The target is a bacterial YgiT-type zinc finger domain-containing protein.

Target sequence: MINGDPCEYCDGKLQYRRIRAQFHFKGGTIYIDHVPAWVCAKCGERYFDAPVYKKLEDIAQHSDRIKKTITFPLADYERAAL

Starting nanobody, numbered sequentially along the chain: QVKLEESGGGSVQAGGSLRLSCAASGHTGSIVGMGWFRQVPGKEREGVARIRTDDSRTWYADSVRDRFTISQDNAKNTVYLQMNSLKLEDTAIYYCTLRIEAGGVDGSIVQVWGQGTQVTVSS

Here is the predicted structure of the unmutated complex.
Amino acid sequence: MINGDPCEYCDGKLQYRRIRAQFHFKGGTIYIDHVPAWVCAKCGERYFDAPVYKKLEDIAQHSDRIKKTITFPLADYERAAL
Amino acid sequence: QVKLEESGGGSVQAGGSLRLSCAASGHTGSIVGMGWFRQVPGKEREGVARIRTDDSRTWYADSVRDRFTISQDNAKNTVYLQMNSLKLEDTAIYYCTLRIEAGGVDGSIVQVWGQGTQVTVSS
């Protein structure tokens, strides 16, 4: 892919970015940072070349080796004060 | 394993025509689009044409608009590039590309590249 490639879903154009991907697999979900990707400037759809995506799969297959974590606040809809 | 099988390349005189074909197989995600890139050795790849699987919406590079026509046969997972009024500057390696839905990253697409087929235009 190159800058200016057409989006499959809208009239936007693809631009190269390093992104944080949320990768879902049978063993759970991980975040992979600094992933080379092409992102539609209009709709945000993300595109990976096949070798990059294969590396994401390989990282996920060895997810037990990942030590760094990130933390998110968890709220309960039923207990939240409005 | 995803496989792209390209055919139809070769040599032709300027003003002539060629038709490229590319058949996709072995994919596990849904195909969302197919298309063609080209590369002159020593230069960057450039997009030539794309077609969206769902509705056959097309995109063309300005340099090939009105001379090249992309089409598809979805029953065969195949894309075609009809190249008319060929010019010396169309000489390149033509790569089929396949875009499929990625299963691991929501809202994402994987692009697969063919091995390329040579097109040579001579005077």
């Amino acid at each position: 892919m190159i800058n200016g490639d057409p989006c499959e879903y809208c009239d936007g154009k693809l631009q190269y970015r390093r992104i944080r991907a949320q990768f879902h697999f049978k063993g759970g979900t991980i975040y992979i940072d600094h992933v080379p990707a092409w992102v539609c400037a209009k709709c945000g759809e993300r595109y990976f070349d096949a070798p990059v995506y294969k590396k994401l799969e390989d990282i996920a297959q060895h997810s037990d080796r990942i030590k760094k974590t990130i933390t998110f606040p968890l709220a309960d809809y039923e207990r939240a004060a409005l | 394993q995803v496989k792209l099988e390209e055919s139809g390349g070769g040599s032709v005189q300027a003003g002539g025509s060629l038709r490229l074909s590319c058949a996709a197989s072995g994919h596990t995600g849904s195909i969302v689009g197919m298309g063609w890139f080209r590369q002159v050795p020593g230069k960057e790849r450039e997009g030539v044409a794309r077609i969206r699987t769902d509705d056959s919406r097309t995109w063309y590079a300005d340099s090939v608009r009105d001379r090249f026509t992309i089409s598809q046969d979805n029953a065969k997972n195949t894309v075609y590039l009809q190249m008319n009024s060929l010019k010396l500057e169309d000489t390149a390696i033509y790569y089929c590309t396949l875009r499929i839905e990625a299963g691991g990253v929501d809202g994402s697409i994987v692009q697969v590249w063919g091995q390329g087929t040579q097109v040579t235009v001579s005077s």

The structures and binding effects here are all model predictions, so experiments might show something different.

## Variant 1

We begin in the binder's CDR3 loop, with A102->V/G104->Y. A102 rests against target Y53, while G104 hydrogen-bonds through its backbone to target H24 and Y53. In this model, the pair appears to leave the binder far worse at binding. No reliable bound arrangement emerges. The added bulk may be hard to fit here, but we cannot say which replacement matters.

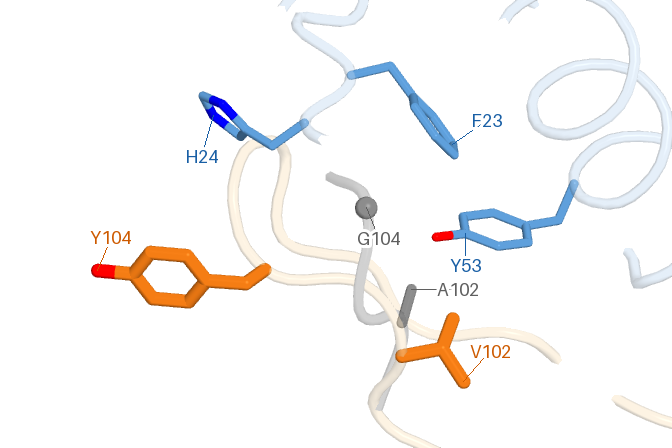
G104->Y/A102->V laid onto the earlier pose near target F23, H24 and Y53, with old side chains gray, new ones orange and target residues blue. Only one of the repeated predictions is pictured each time, with dashes for its possible hydrogen bonds; the text follows the consensus of the predictions, so the two can differ.

## Variant 2

Next comes V105->I/D106->P. V105 lies against target F23 and F48, and D106 only grazes target H24 and R46. Introducing the pair raises predicted affinity, and this becomes the best design so far. I105 keeps the old contacts and also reaches target Y53, while P106 settles against target H24. Isoleucine probably fills this aromatic patch better and proline may stiffen the loop, together outweighing some contacts lost elsewhere.

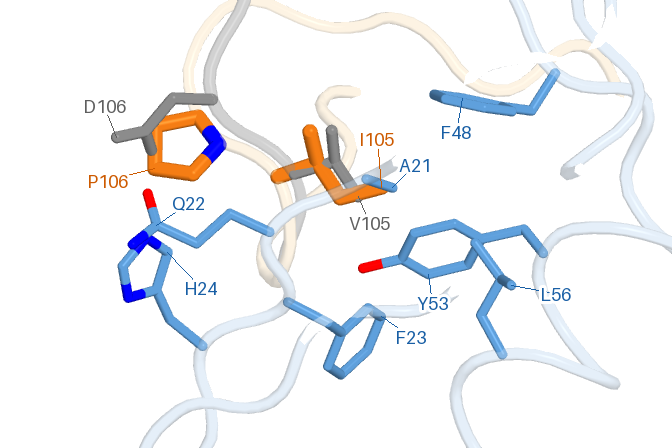
V105->I/D106->P with target F23, H24, F48 and Y53.

## Variant 3

Now take G104->S/I105->L, changing the glycine bonded to target H24 and Y53 and the isoleucine among the target's aromatic rings. The binder is now expected to bind less readily, so we keep variant 2. S104 adds contact with target F23 and a hydrogen bond to the target H24 backbone, and L105 touches the same rings as isoleucine did. Those contacts do not explain the decline.

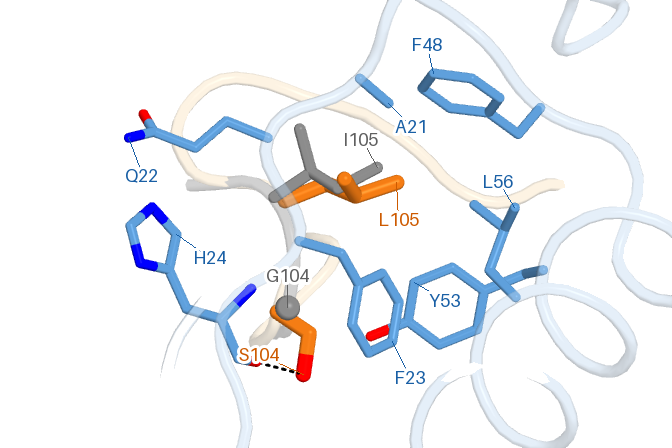
I105->L/G104->S with target F23, H24, F48 and Y53.

## Variant 4

Consider R99->Y/A102->R. R99 forms a salt bridge with target E8, and A102 touches target Y53. The computed verdict is a loss. Y99 lies against target Y47 but gives up the salt bridge, while R102 keeps its contact and pairs with target E57. Binder G103 also loses its backbone bond to target Y53. The new charge pair may be a poor trade for the old one.

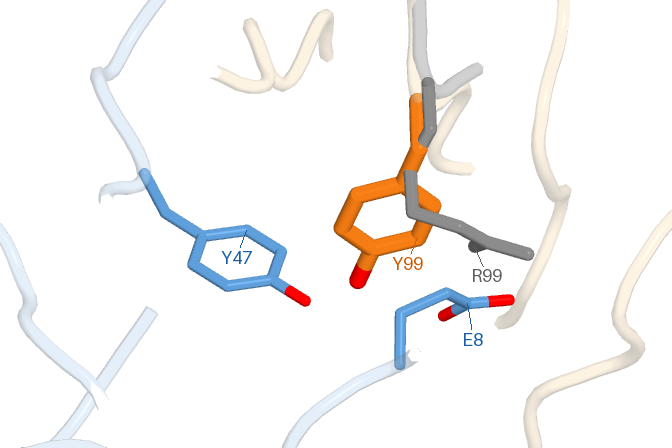
R99->Y with target E8 and Y47.

## Variant 5

With R99->K/S108->T, we alter that same partner of target E8, along with a serine lying against target R46 and F48. What follows for predicted binding is severe impairment, with no dependable placement on the target. Both replacements look conservative. But lysine lacks arginine's broad hydrogen-bonding head, and threonine adds a branch near the backbone, so either could upset a close fit.

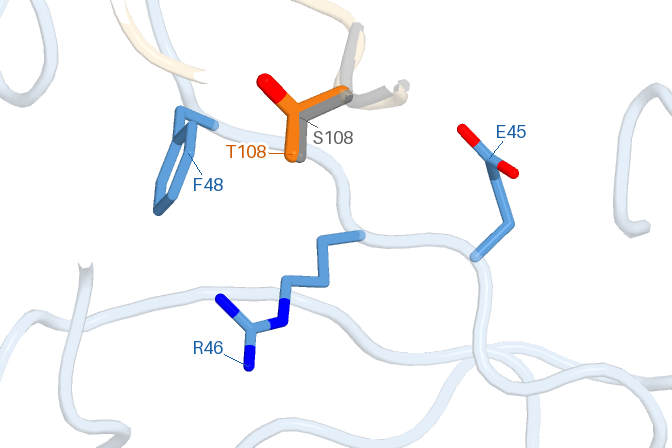
S108->T with target E45, R46 and F48.

## Variant 6

Here we have I105->D/V110->W. I105 contacts target F23, F48 and Y53, and V110 sits against target A50 and Y53. In this model, the binder appears to bind far worse, and its position is uncertain. Aspartate would bring a charge into an aromatic patch, and tryptophan needs much more room than valine. Either is a plausible cause.

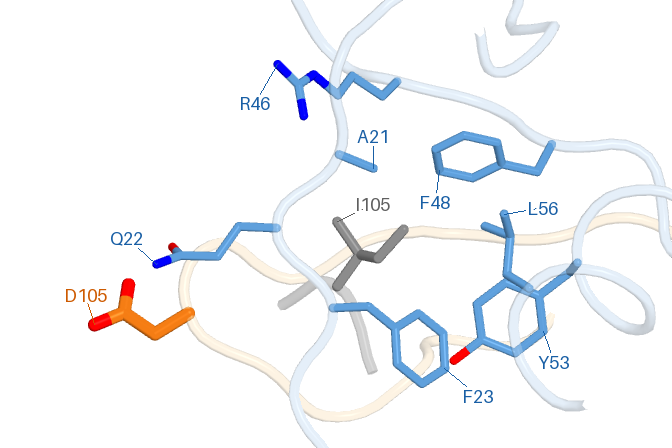
I105->D laid onto the earlier pose near target F23, R46, F48 and Y53.

## Variant 7

We turn to G104->L/P106->Q. G104 makes its backbone bonds to target H24 and Y53, and P106 leans on target H24. Introducing these replacements sharply lowers predicted affinity and yields no convincing complex. Losing proline may loosen the loop, or leucine may fit poorly where glycine sat.

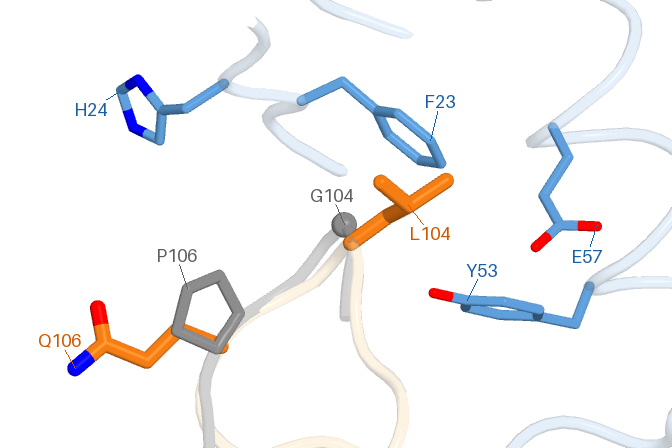
G104->L/P106->Q with target F23, H24, Y53 and E57.

## Variant 8

In G104->Q/I109->Q, the same glycine changes together with I109, which touches target Y47 and pairs backbone to backbone with target R46 and F48. The binder is now predicted to bind less readily. The backbone pairing survives, Q109 adds hydrogen bonds to target Y9 and E45, and Q104 adds one to target Y53, although binder G103 loses its own. Perhaps the new bonds do not repay the cost of taking polar groups out of water.

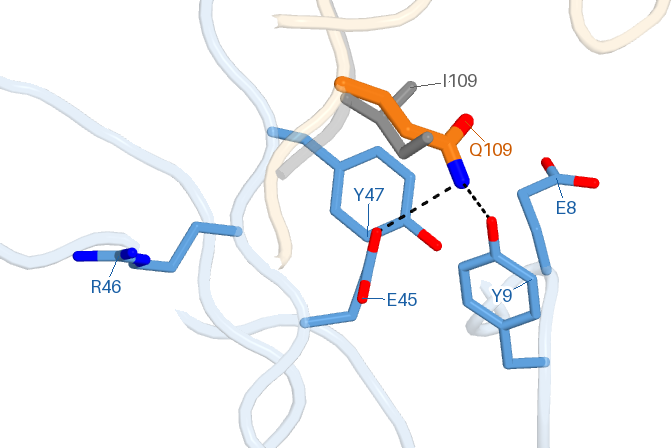
I109->Q with target Y9, E45, R46 and Y47.

## Variant 9

Further along the loop is V110->W/Q111->R. V110 contacts target A50 and Y53, while Q111 touches target M1 and bonds to the backbone of target F48 and A50. The modelled verdict is a heavy loss, without a trustworthy bound structure. Tryptophan at 110 also appeared in variant 6, which suggests crowding against the target helix, though it is never tried alone.

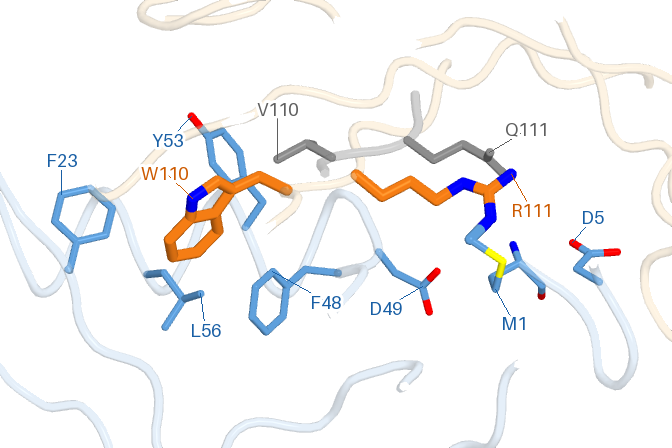
Q111->R/V110->W with target M1, F48, D49 and Y53.

## Variant 10

R50->Q/G104->L brings in CDR2, where R50 touches target P6 and forms a salt bridge with target E8. G104 still bonds to target H24 and Y53. Predicted binding is badly impaired, and the binder finds no secure placement. Glutamine removes a favorable charge, but leucine at 104 is shared with variant 7, so suspicion falls on both.

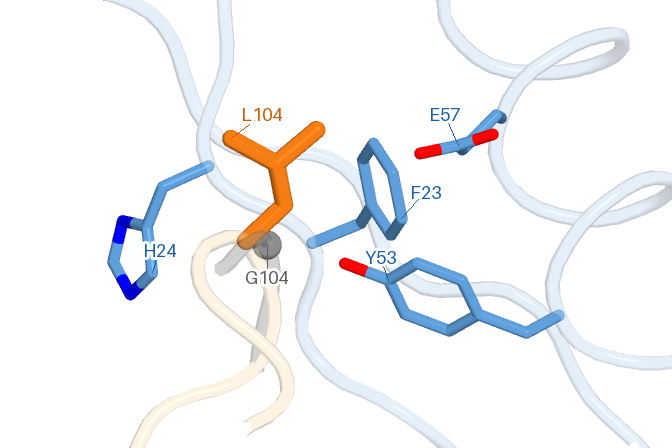
G104->L with target F23, H24, Y53 and E57.

## Variant 11

Now consider G33->S/S108->A. G33, in CDR1, has no lasting contact with the target, and S108 lies against target R46 and F48. In this model, the pair appears to improve binding, giving us a new best design so far. S33 hydrogen-bonds to target E8, and A108 keeps the serine's contacts. Binder V32 also meets target E8, R99 regains target Y47, and the P106 backbone bonds to target R46. The gain may come from better support for the target glutamate, a closer loop fit, or both.

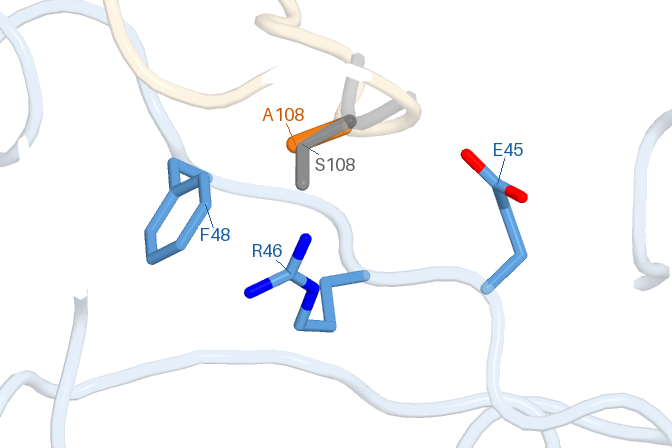
S108->A with target E45, R46 and F48.

## Variant 12

From there we try A108->G/Q111->V. A108 rests on target R46 and F48, and Q111 bonds to the backbone of target F48 and A50. Introducing the pair lowers computed affinity. V111 preserves those bonds and touches target M1, but G108 scarcely reaches its neighbors. Binder R52 and W113 also lose hydrogen bonds to target E8 and D49, respectively. Removing alanine's methyl group may leave the loop looser and less well seated.

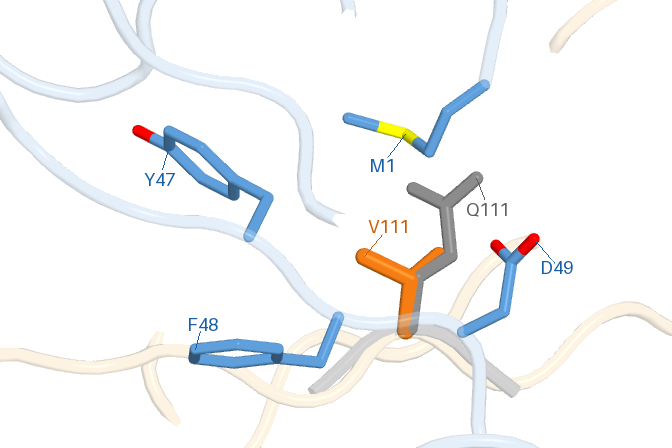
Q111->V with target M1, Y47, F48 and D49.

## Variant 13

R50->N/A102->L changes a salt-bridge partner of target E8 and the alanine beside target Y53. The binder is now expected to bind less readily. N50 offers target E8 only a neutral hydrogen bond. L102 still touches target Y53, but binder G103 loses its bond to that residue, as it did with arginine at 102. Weaker charge pairing and a displaced loop could both contribute.

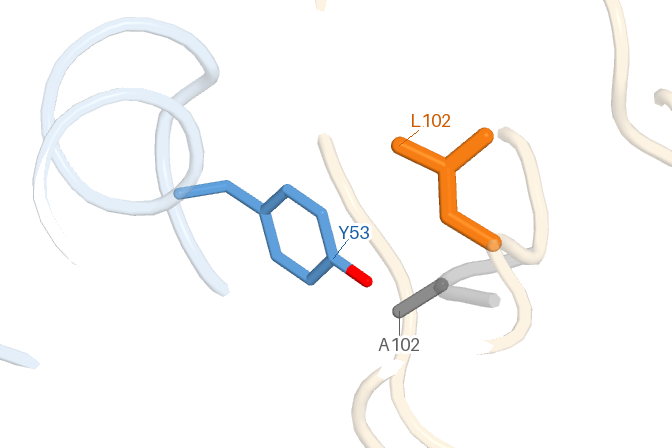
A102->L with target Y53.

## Variant 14

Next is G104->F/G107->L. G104 bonds to target H24 and Y53, while G107 just brushes target E45. The predicted verdict is a loss. F104 contacts target F23, Y53 and E57, and L107 gains a backbone bond to target R46. However, the backbone bond to target H24 disappears, as do the contacts of binder P106 with target H24 and binder A108 with target R46. The loop seems to shift, giving up some of its old fit.

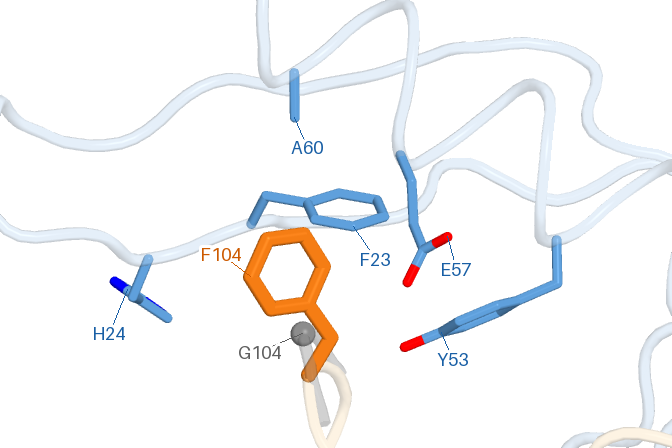
G104->F with target F23, H24, Y53 and E57.

## Variant 15

With R99->K/Q111->Y, we change the arginine that meets target E8 and Y47 and the glutamine bonded to target F48 and A50. What follows for modelled binding is a large impairment. K99 keeps the salt bridge but loses target Y47, and Y111 touches target M1 but loses the bond to target A50. Binder V32, F37 and R52 also lose contacts with target D5 or E8. Together with variant 5, this hints that positive charge alone is insufficient at 99.

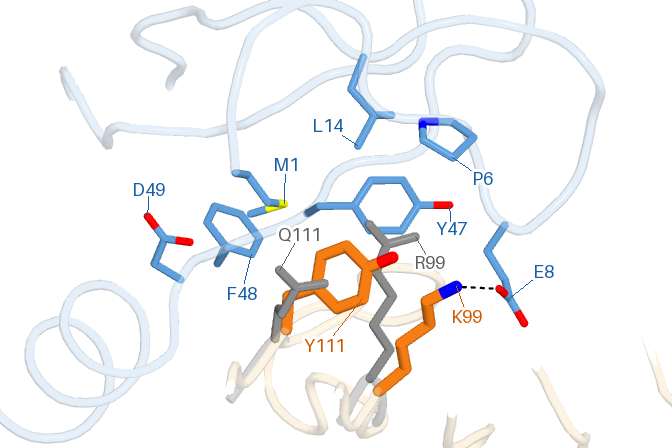
Q111->Y/R99->K with target M1, E8, Y47 and F48.

## Variant 16

Now take E101->P/G104->Y. E101 makes no persistent target contact, and G104 has its backbone bonds to target H24 and Y53. In this model, the pair appears to leave the binder better at binding, and we carry it forward. Y104 keeps those bonds while spreading across target F23, H24, F25, Y53 and E57. P101 stays off the target but may help shape the loop. Tyrosine fared very differently in variant 1, so its value probably depends on the surrounding binder residues.

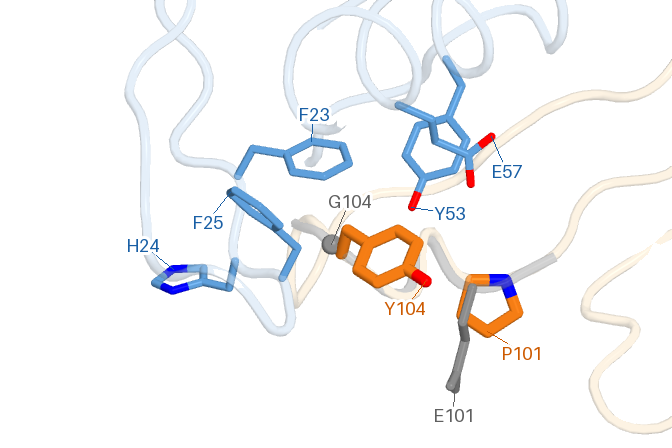
G104->Y/E101->P with target F23, H24, F25, Y53 and E57.

## Variant 17

Here the replacements are G103->L/I105->E. The G103 backbone bonds to target Y53, and I105 sits among target F23, F48 and Y53. Introducing the pair lowers predicted affinity. L103 loses the bond and hardly meets the target. E105 forms a salt bridge with target R46 and touches target A21 and F48, but no longer lies against target F23 and Y53, keeping only a backbone bond with the latter. The charge pair probably cannot replace that hydrophobic fit.

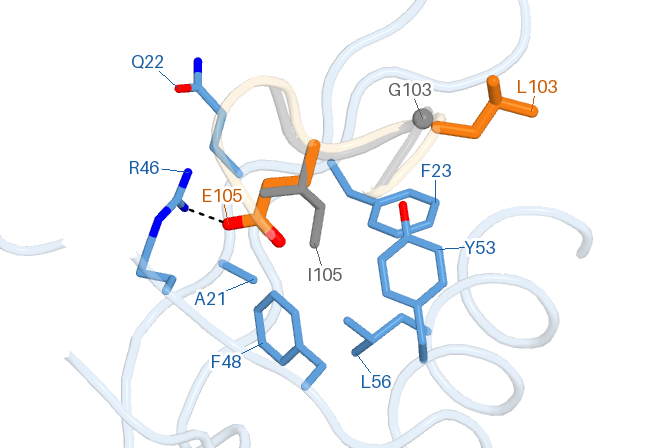
I105->E/G103->L with target A21, F23, R46, F48 and Y53.

## What the predictions favor

The best design overall is variant 16, which carries G33->S/E101->P/G104->Y/V105->I/D106->P/S108->A. It is predicted to bind far better than the starting nanobody, with a confidently modelled interface.

Final sequence: QVKLEESGGGSVQAGGSLRLSCAASGHTGSIVSMGWFRQVPGKEREGVARIRTDDSRTWYADSVRDRFTISQDNAKNTVYLQMNSLKLEDTAIYYCTLRIPAGYIPGAIVQVWGQGTQVTVSS

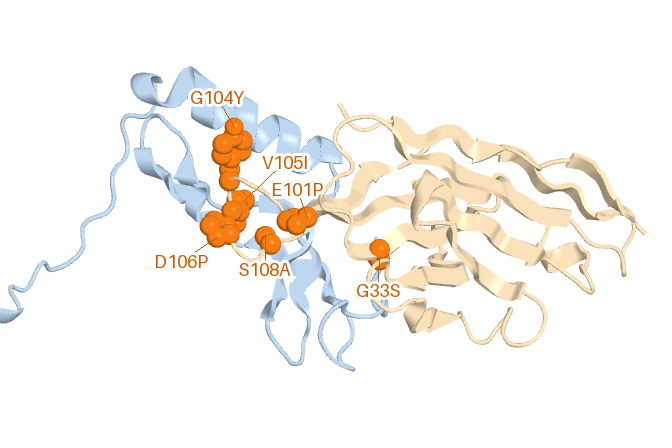
The final complex, with the target pale blue, the binder pale orange and side chains that differ from the start as orange spheres.

Since the replacements came in pairs, preferences at single positions remain inferences. The predictions favor a CDR3 that covers the target's aromatic patch around F23, F48 and Y53. That means hydrophobic isoleucine at binder 105, proline at 106, and tyrosine at 104 when accompanied by proline at 101. Around them, the favored side chains are small: alanine at 102 and 108, glycine at 103 and 107, and valine at 110.

Binder I109 and Q111 anchor the loop through backbone bonds to target R46, F48 and A50, with the isoleucine also lying against target Y9 and Y47. Target E8 is best served by arginine at binder 99 and a small hydrogen-bond donor, serine, at 33. Keeping binder R50 is favored too, although it has no steady target contact in the final model.

The predictions argue against acidic residues at binder 105, leucine at 104, extra bulk at 102 or 110, and replacing R99, even with lysine. Above all, they favor added contact that preserves the loop's backbone bonds and hydrophobic fit.